Swaps in a minibinder against a DUF1934 protein

The target was a DUF1934 domain-containing protein from Lactobacillaceae, possibly a single domain of it. Its site consisted mostly of beta strands, with an acidic, exposed edge beside a patch of aromatic and aliphatic side chains. The starting minibinder, 76 residues long, met it with one strand and three helices. All structures and binding outcomes here were computed, and none was measured.

Target sequence: MDLSQGVPIQIHLETFVTQGEDNETHVFDEPGTLVQMGNALYIRYQEVDEDAGTSMPVTMKLREDGDVQLSRGSSNGDTQLKLFFANEKRVLTRYRTPYGIIPVETVTPRIDVRMTTEPVAGEVYIEYQLFANNQHLGDYRLRLQFNA

Starting binder: RRRRRTERSSNGGGSSAERRERVRERPLSTFLKILKKMVEEEGEEVDEEKEEKMKKTVEVLYFLLNGDPSYPAVLQ

Folding the sequences together gives this model.
Amino acid sequence: MDLSQGVPIQIHLETFVTQGEDNETHVFDEPGTLVQMGNALYIRYQEVDEDAGTSMPVTMKLREDGDVQLSRGSSNGDTQLKLFFANEKRVLTRYRTPYGIIPVETVTPRIDVRMTTEPVAGEVYIEYQLFANNQHLGDYRLRLQFNA
Amino acid sequence: RRRRRTERSSNGGGSSAERRERVRERPLSTFLKILKKMVEEEGEEVDEEKEEKMKKTVEVLYFLLNGDPSYPAVLQ
């Protein structure tokens, strides 16, 4: 299996969001691509809302050291969010806007990544919390499962 | 099976729409406060037109943080 040329995959994504007393679960089933570039794996797909007529490009980078980077939104620089997940670490990301920078911090109690190449299949599971201005924004659990 | 679905629940009082609005008000207010401070530190005024644009900007961030793909519709 040659991952350097990109492999089409099917993605099942669940995002569980807890904010205050509210719980939400977002579920997506999307086609995507798995590609290896250097020592990292990239999962690329679109989160599509057919009822709203919208889509959001997503790239998940799985680093060799076990850290994960998640990019949501257009790469044109206007509305892209990058989140960095490092196991048991507090990491700052800066969201750039025309009006200034909003600093957002992630705290990641758990990252689990499992995969095989024959067959191509795997699961990424991340538990994280978000903060801004020392204020807790929410608790999140993300589970992404993929197979060719 | 649908390609996308969202399931919601809560333990608070009031309608689901009212609870979701209350829950998002605090993060949005925090983001907006941060941007207003930066604009004012640059010596600029925050009039009603600019504040409305800033509100839409922070709503986009909120949707991106929560994995809500409807954020492009907010930019309209």

Step 1 combined F31I/I34F/M38L/K53F, and predicted affinity fell. In the binder's first helix, Phe31 had rested on target Ile102, Ala132 and Leu137, whereas isoleucine reached only Ala132. Binder Phe34 traded target Ile102 for Pro103 and Asn133, Leu38 lost target Ile101, and position 53 stayed peripheral. Thinner hydrophobic cover probably hurt, though no single swap could be blamed.

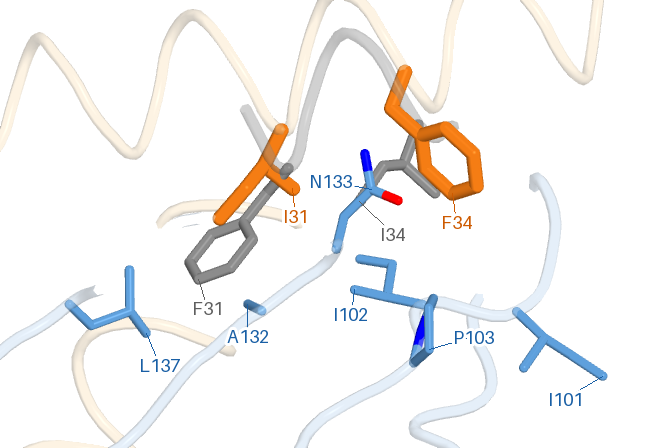
I34F and F31I near target Ile102, Pro103, Ala132 and Leu137, with old side chains gray, new ones orange and target residues blue. Here and below, any dashes link polar atoms that lie close in one sampled model; a bond that most other predictions lack is treated as absent in the text.

Step 2 tested R3Y, and the variant was predicted to bind more strongly than the running best. On the binder's strand, Arg3 had paired with the backbone of target Asp29 and formed salt bridges to Glu30 and Glu50. Tyrosine instead lay against target His26, Phe28 and Asp49, hydrogen bonding to His26, while binder Arg2 took over the Asp29 pairing and the Glu30 bridge. The strand had apparently slid by one residue, seating a ring among rings while keeping its charge pairing. R3Y was carried forward.

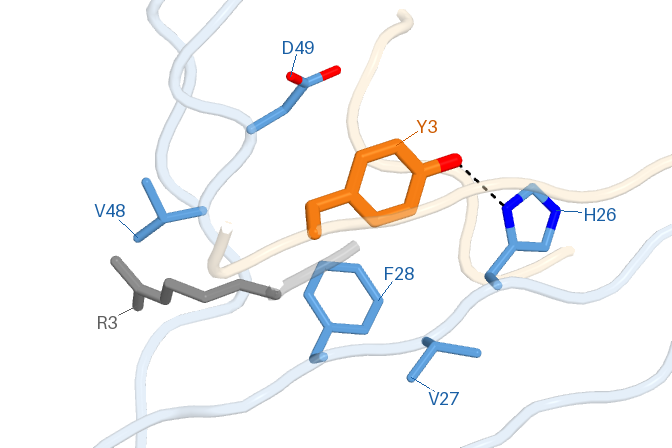
R3Y beside target His26, Phe28 and Asp49, with the old binder laid onto the new pose.

In step 3, with L64F present, the binder's predicted hold stayed about the same. This second-helix position kept its backbone hydrogen bond to target Arg72 and its packing on Leu81 and Tyr95. The ring left target Met56 and reached Lys82 and Leu83, seemingly an even trade. Leucine stayed.

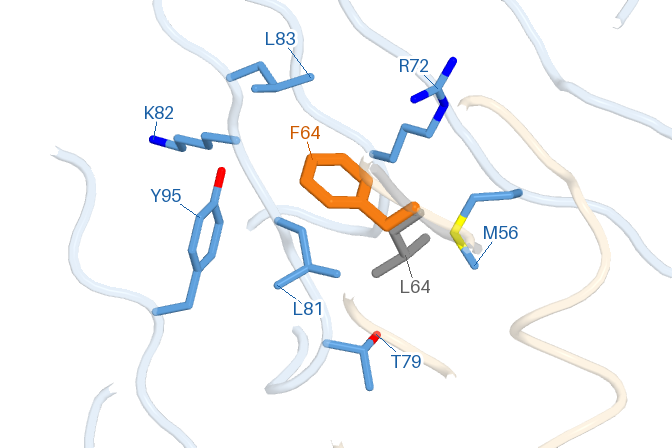
L64F among target Met56, Arg72, Leu81, Leu83 and Tyr95.

Step 4 altered the binder by S70N, leaving its modelled grip much as it was. Ser70, in the binder's third helix, had hydrogen bonded to target Asp49, while asparagine found no lasting partner. That bond appeared dispensable, and the swap was not kept.

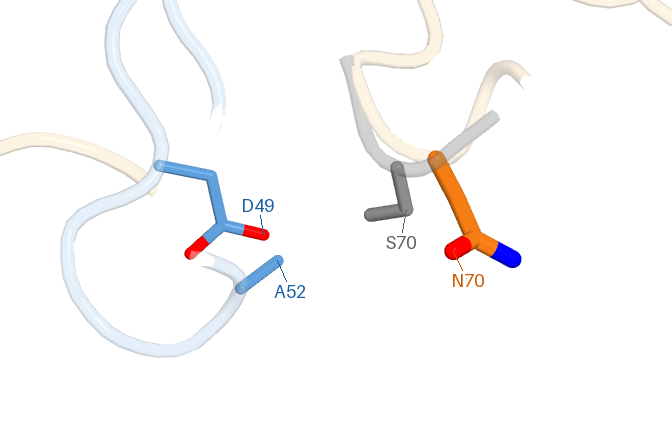
S70N near target Asp49 and Ala52.

Step 5 brought R2Y/E7I/V23E/L35M, with predicted affinity diminished versus the running best. Binder Tyr2 gave up arginine's salt bridges to target Glu30 and Glu50 and displaced binder Tyr3 from target His26 and Phe28. Binder Ile7 paired with the backbone of target Asn23. In the first helix, Glu23 lost valine's packing on target Gln19 and Asp22, bringing an acid toward an acidic edge, and Met35 lost target Gly100. Any of these changes could have contributed.

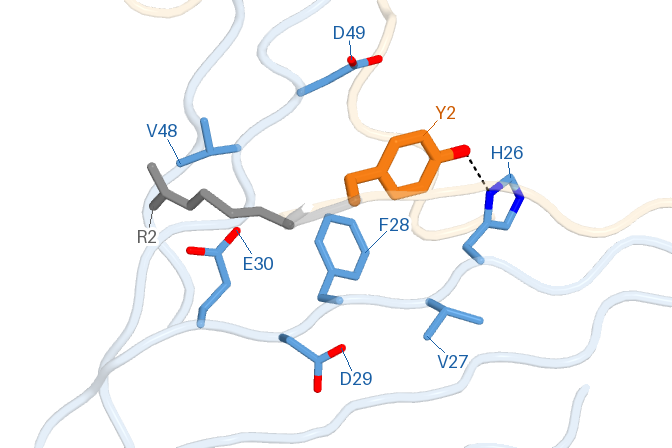
R2Y near target His26, Phe28, Asp29, Glu30 and Asp49.

For step 6, modelling suggested that upon L61W the binder lost a great deal of affinity. Leu61, in the binder's second helix, had packed on target Tyr95 and Ile102. Tryptophan also reached Leu81 and Val104, but binder Ile34 came off target Ile102 and binder Leu64 off target Tyr95. The bulky ring probably crowded its neighbours out of a snug arrangement.

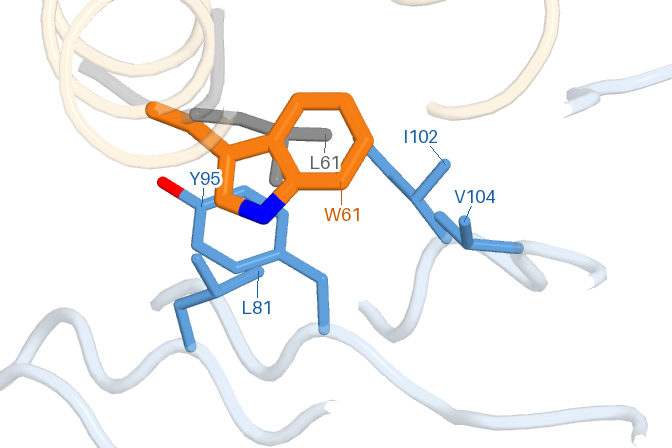
L61W among target Leu81, Tyr95, Ile102 and Val104.

Step 7, N11H, gave parity in predicted affinity. In the loop after the binder's strand, histidine still touched target Glu21 but lacked asparagine's hydrogen bond to it. Water competes well for exposed polar groups, which may explain why the bond counted for little. Asparagine remained.

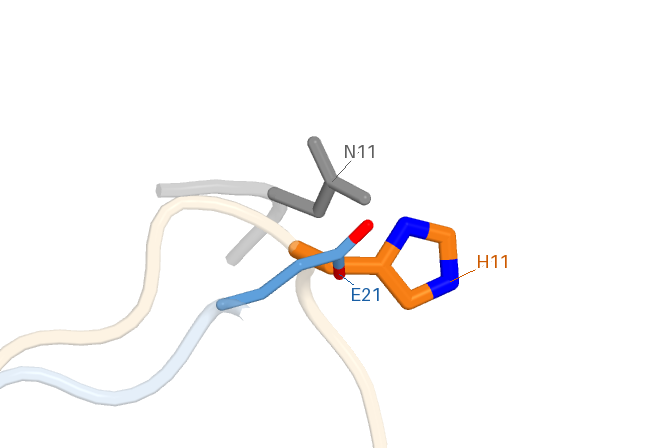
N11H beside target Glu21.

The E7Q variant of step 8 was predicted to bind about as strongly as the running best. Binder Glu7 had sat near the like charge of target Glu24. Glutamine removed that repulsion and hydrogen bonded to target Asp22, yet this sensible chemistry brought no clear benefit and was not adopted.

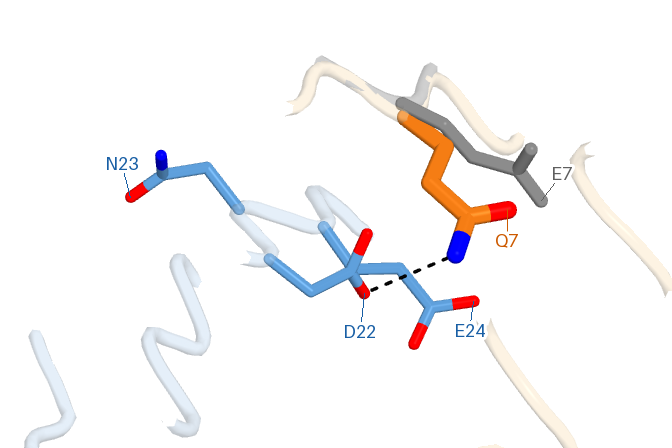
E7Q near target Asp22, Asn23 and Glu24.

With T6E in step 9, the modelled hold was essentially unchanged. Glutamate preserved the binder strand's backbone pairing with target Thr25 and added contact with Val27, while binder Ser10 and Asn11 lost hydrogen bonds to target Glu21. These effects may have cancelled, and threonine stayed.

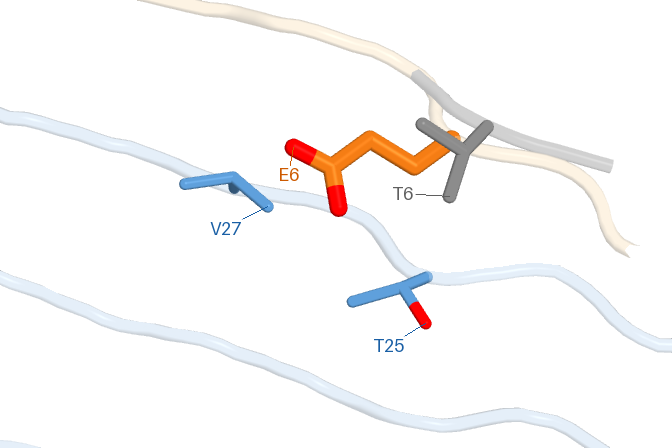
T6E beside target Thr25 and Val27.

Step 10 introduced S70H, and the predicted grip remained similar. Like asparagine before it, histidine dropped the hydrogen bond to target Asp49 without replacing it, again suggesting that binder position 70 contributed little. The running best stood.

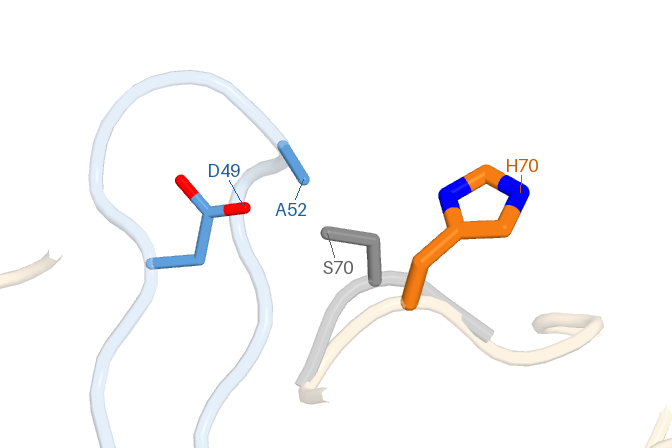
S70H near target Asp49 and Ala52.

In step 11, R2F retained roughly the predicted affinity of the running best. Binder Phe2 surrendered the salt bridges to target Glu30 and Glu50 and took binder Tyr3's place on target His26, Phe28 and Asp49, while binder Arg1 inherited the pairing with target Asp29. Another ring could apparently fill that spot, so the similar shift in step 5 was unlikely to explain that loss alone. Arg2 was kept.

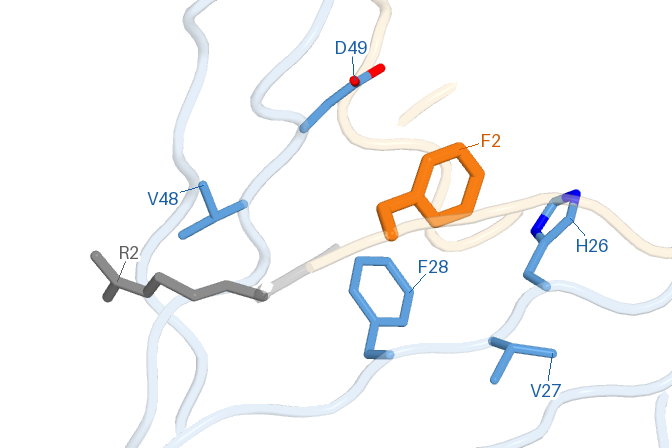
R2F beside target His26, Phe28, Val48 and Asp49, with the old binder laid onto the new pose.

For step 12, modelling suggested that upon T6Y/E7A/M38R/P72E the binder gained affinity. Binder Tyr6 kept the backbone pairing with target Thr25 and laid its ring across Thr25 and Val27. Binder Ala7 removed the charge near target Glu24, although that had not sufficed in step 8. Binder Arg38 stayed on target Gly100 and exchanged packing on Ile101 for a hydrogen bond to its backbone. Binder Glu72 touched target Thr54, as proline had. The ring and the new bond were plausible contributors, but neither was isolated. All four swaps were carried forward.

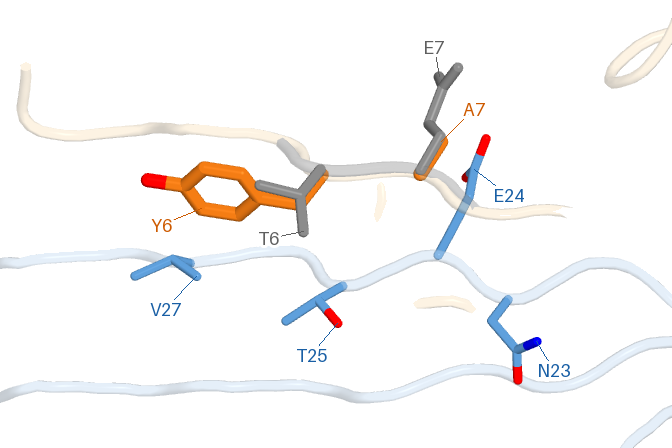
T6Y and E7A along target Asn23, Glu24, Thr25 and Val27.

Step 13 combined Y3F/Y6E/A7S/R20F, and predicted affinity dropped. Binder Phe3 kept tyrosine's packing but could not hydrogen bond to target His26, and binder Glu6 lost the ring's cover of target Thr25 and Val27. Binder Ser7 gained a hydrogen bond to target Glu24, while Phe20 in the first helix forfeited arginine's salt bridge to that acid. The losses presumably outweighed the gains, in unknown shares.

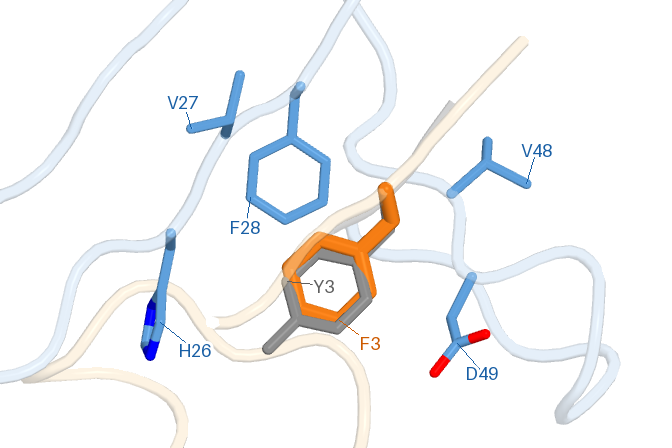
Y3F beside target His26, Phe28 and Asp49.

Step 14 assessed P27Q, which was predicted to bind less strongly than the running best. Pro27, in the binder's first helix, had only grazed the target. Glutamine hydrogen bonded to target Tyr140 and the Leu137 backbone, but binder Arg26 and Thr30 lost target Gln135, and Thr30 also left Ala132. Making room for the longer side chain may have unseated this stretch of helix.

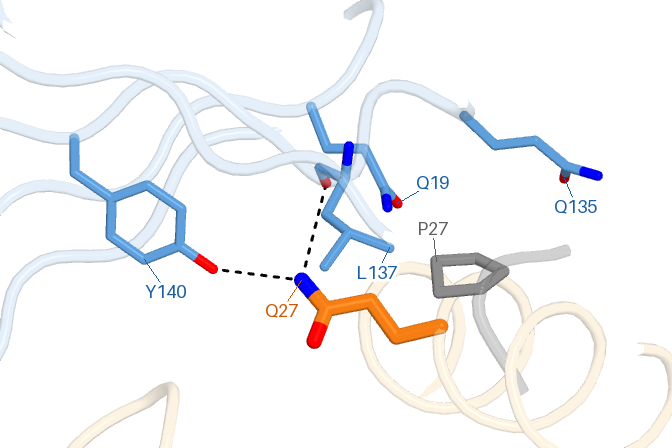
P27Q near target Gln19, Gln135, Leu137 and Tyr140.

With R2H/M54W/G67E/Y71L in step 15, the predicted hold loosened sharply. Binder Arg2 had bridged to target Glu30, Met54 had packed on target Tyr99, Tyr71 had rested on target Met56, and the loop residue Gly67 had skirted target His26, Phe28 and Arg72. The variant could not be placed reliably on the target, so its contacts offered no explanation.

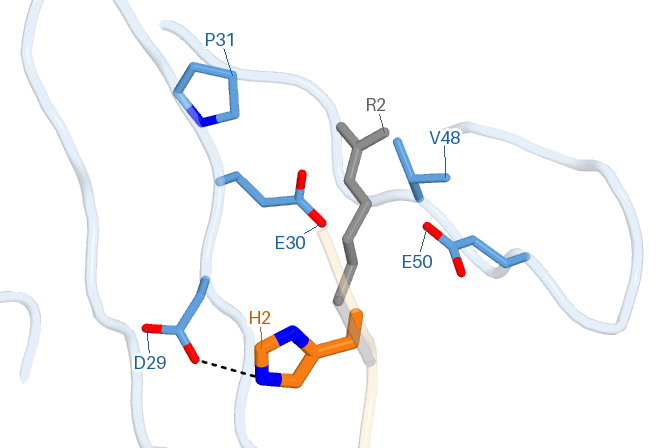
R2H with target Asp29, Glu30, Val48 and Glu50.

Step 16 altered the binder by R19Q, leaving its modelled grip about the same. Arg19, in the binder's first helix, had leaned on target Asp22, and glutamine hydrogen bonded to it instead. Either polar side chain seemed acceptable, and arginine stayed.

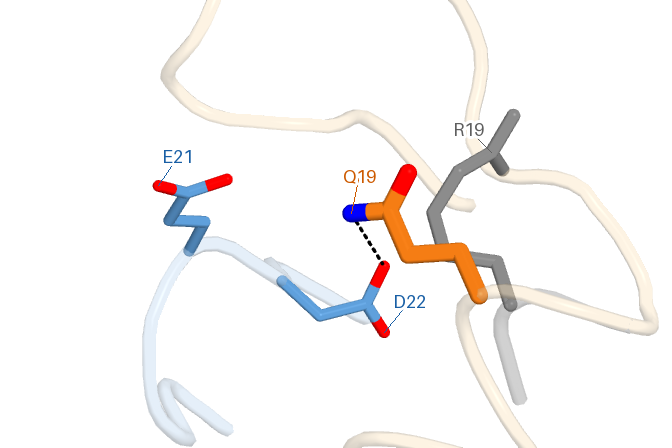
R19Q near target Glu21 and Asp22.

The best design overall was that of step 12, carrying R3Y/T6Y/E7A/M38R/P72E. It was predicted to bind far better than the start, with a confidently modelled interface.

Final binder: RRYRRYARSSNGGGSSAERRERVRERPLSTFLKILKKRVEEEGEEVDEEKEEKMKKTVEVLYFLLNGDPSYEAVLQ

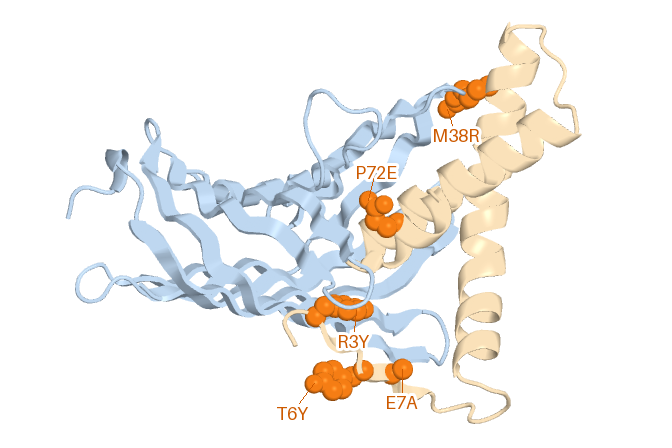
The final complex, with the target pale blue, the binder pale orange and side chains that differ from the start as orange spheres.

The predictions favored a binder strand paired along the target's edge from Glu21 to Asp29, with an aromatic ring against target His26 and Phe28. Tyrosine at binder position 3 supplied this, the only gain traced to a single swap. The best design also had tyrosine at position 6 over target Thr25 and Val27, arginines at 2 and 20 facing target Glu30 and Glu24, and arginine at 38 bonding to the target's Ile101 backbone, though their separate benefits were not established.

On the hydrophobic patch, the predictions favored a close fit: binder Phe31, Ile34, Leu35 and Leu61 around target Ile102, and leucine or phenylalanine at binder position 64 against target Leu81 and Tyr95. Binder positions 7, 11, 19 and 70 accepted other polar side chains with little effect. The swaps to avoid were tryptophan at 61, glutamine at 27 and, more tentatively, combinations that thinned the packing around target Ile102. New contacts were of no predicted help when they cost neighbouring residues their own.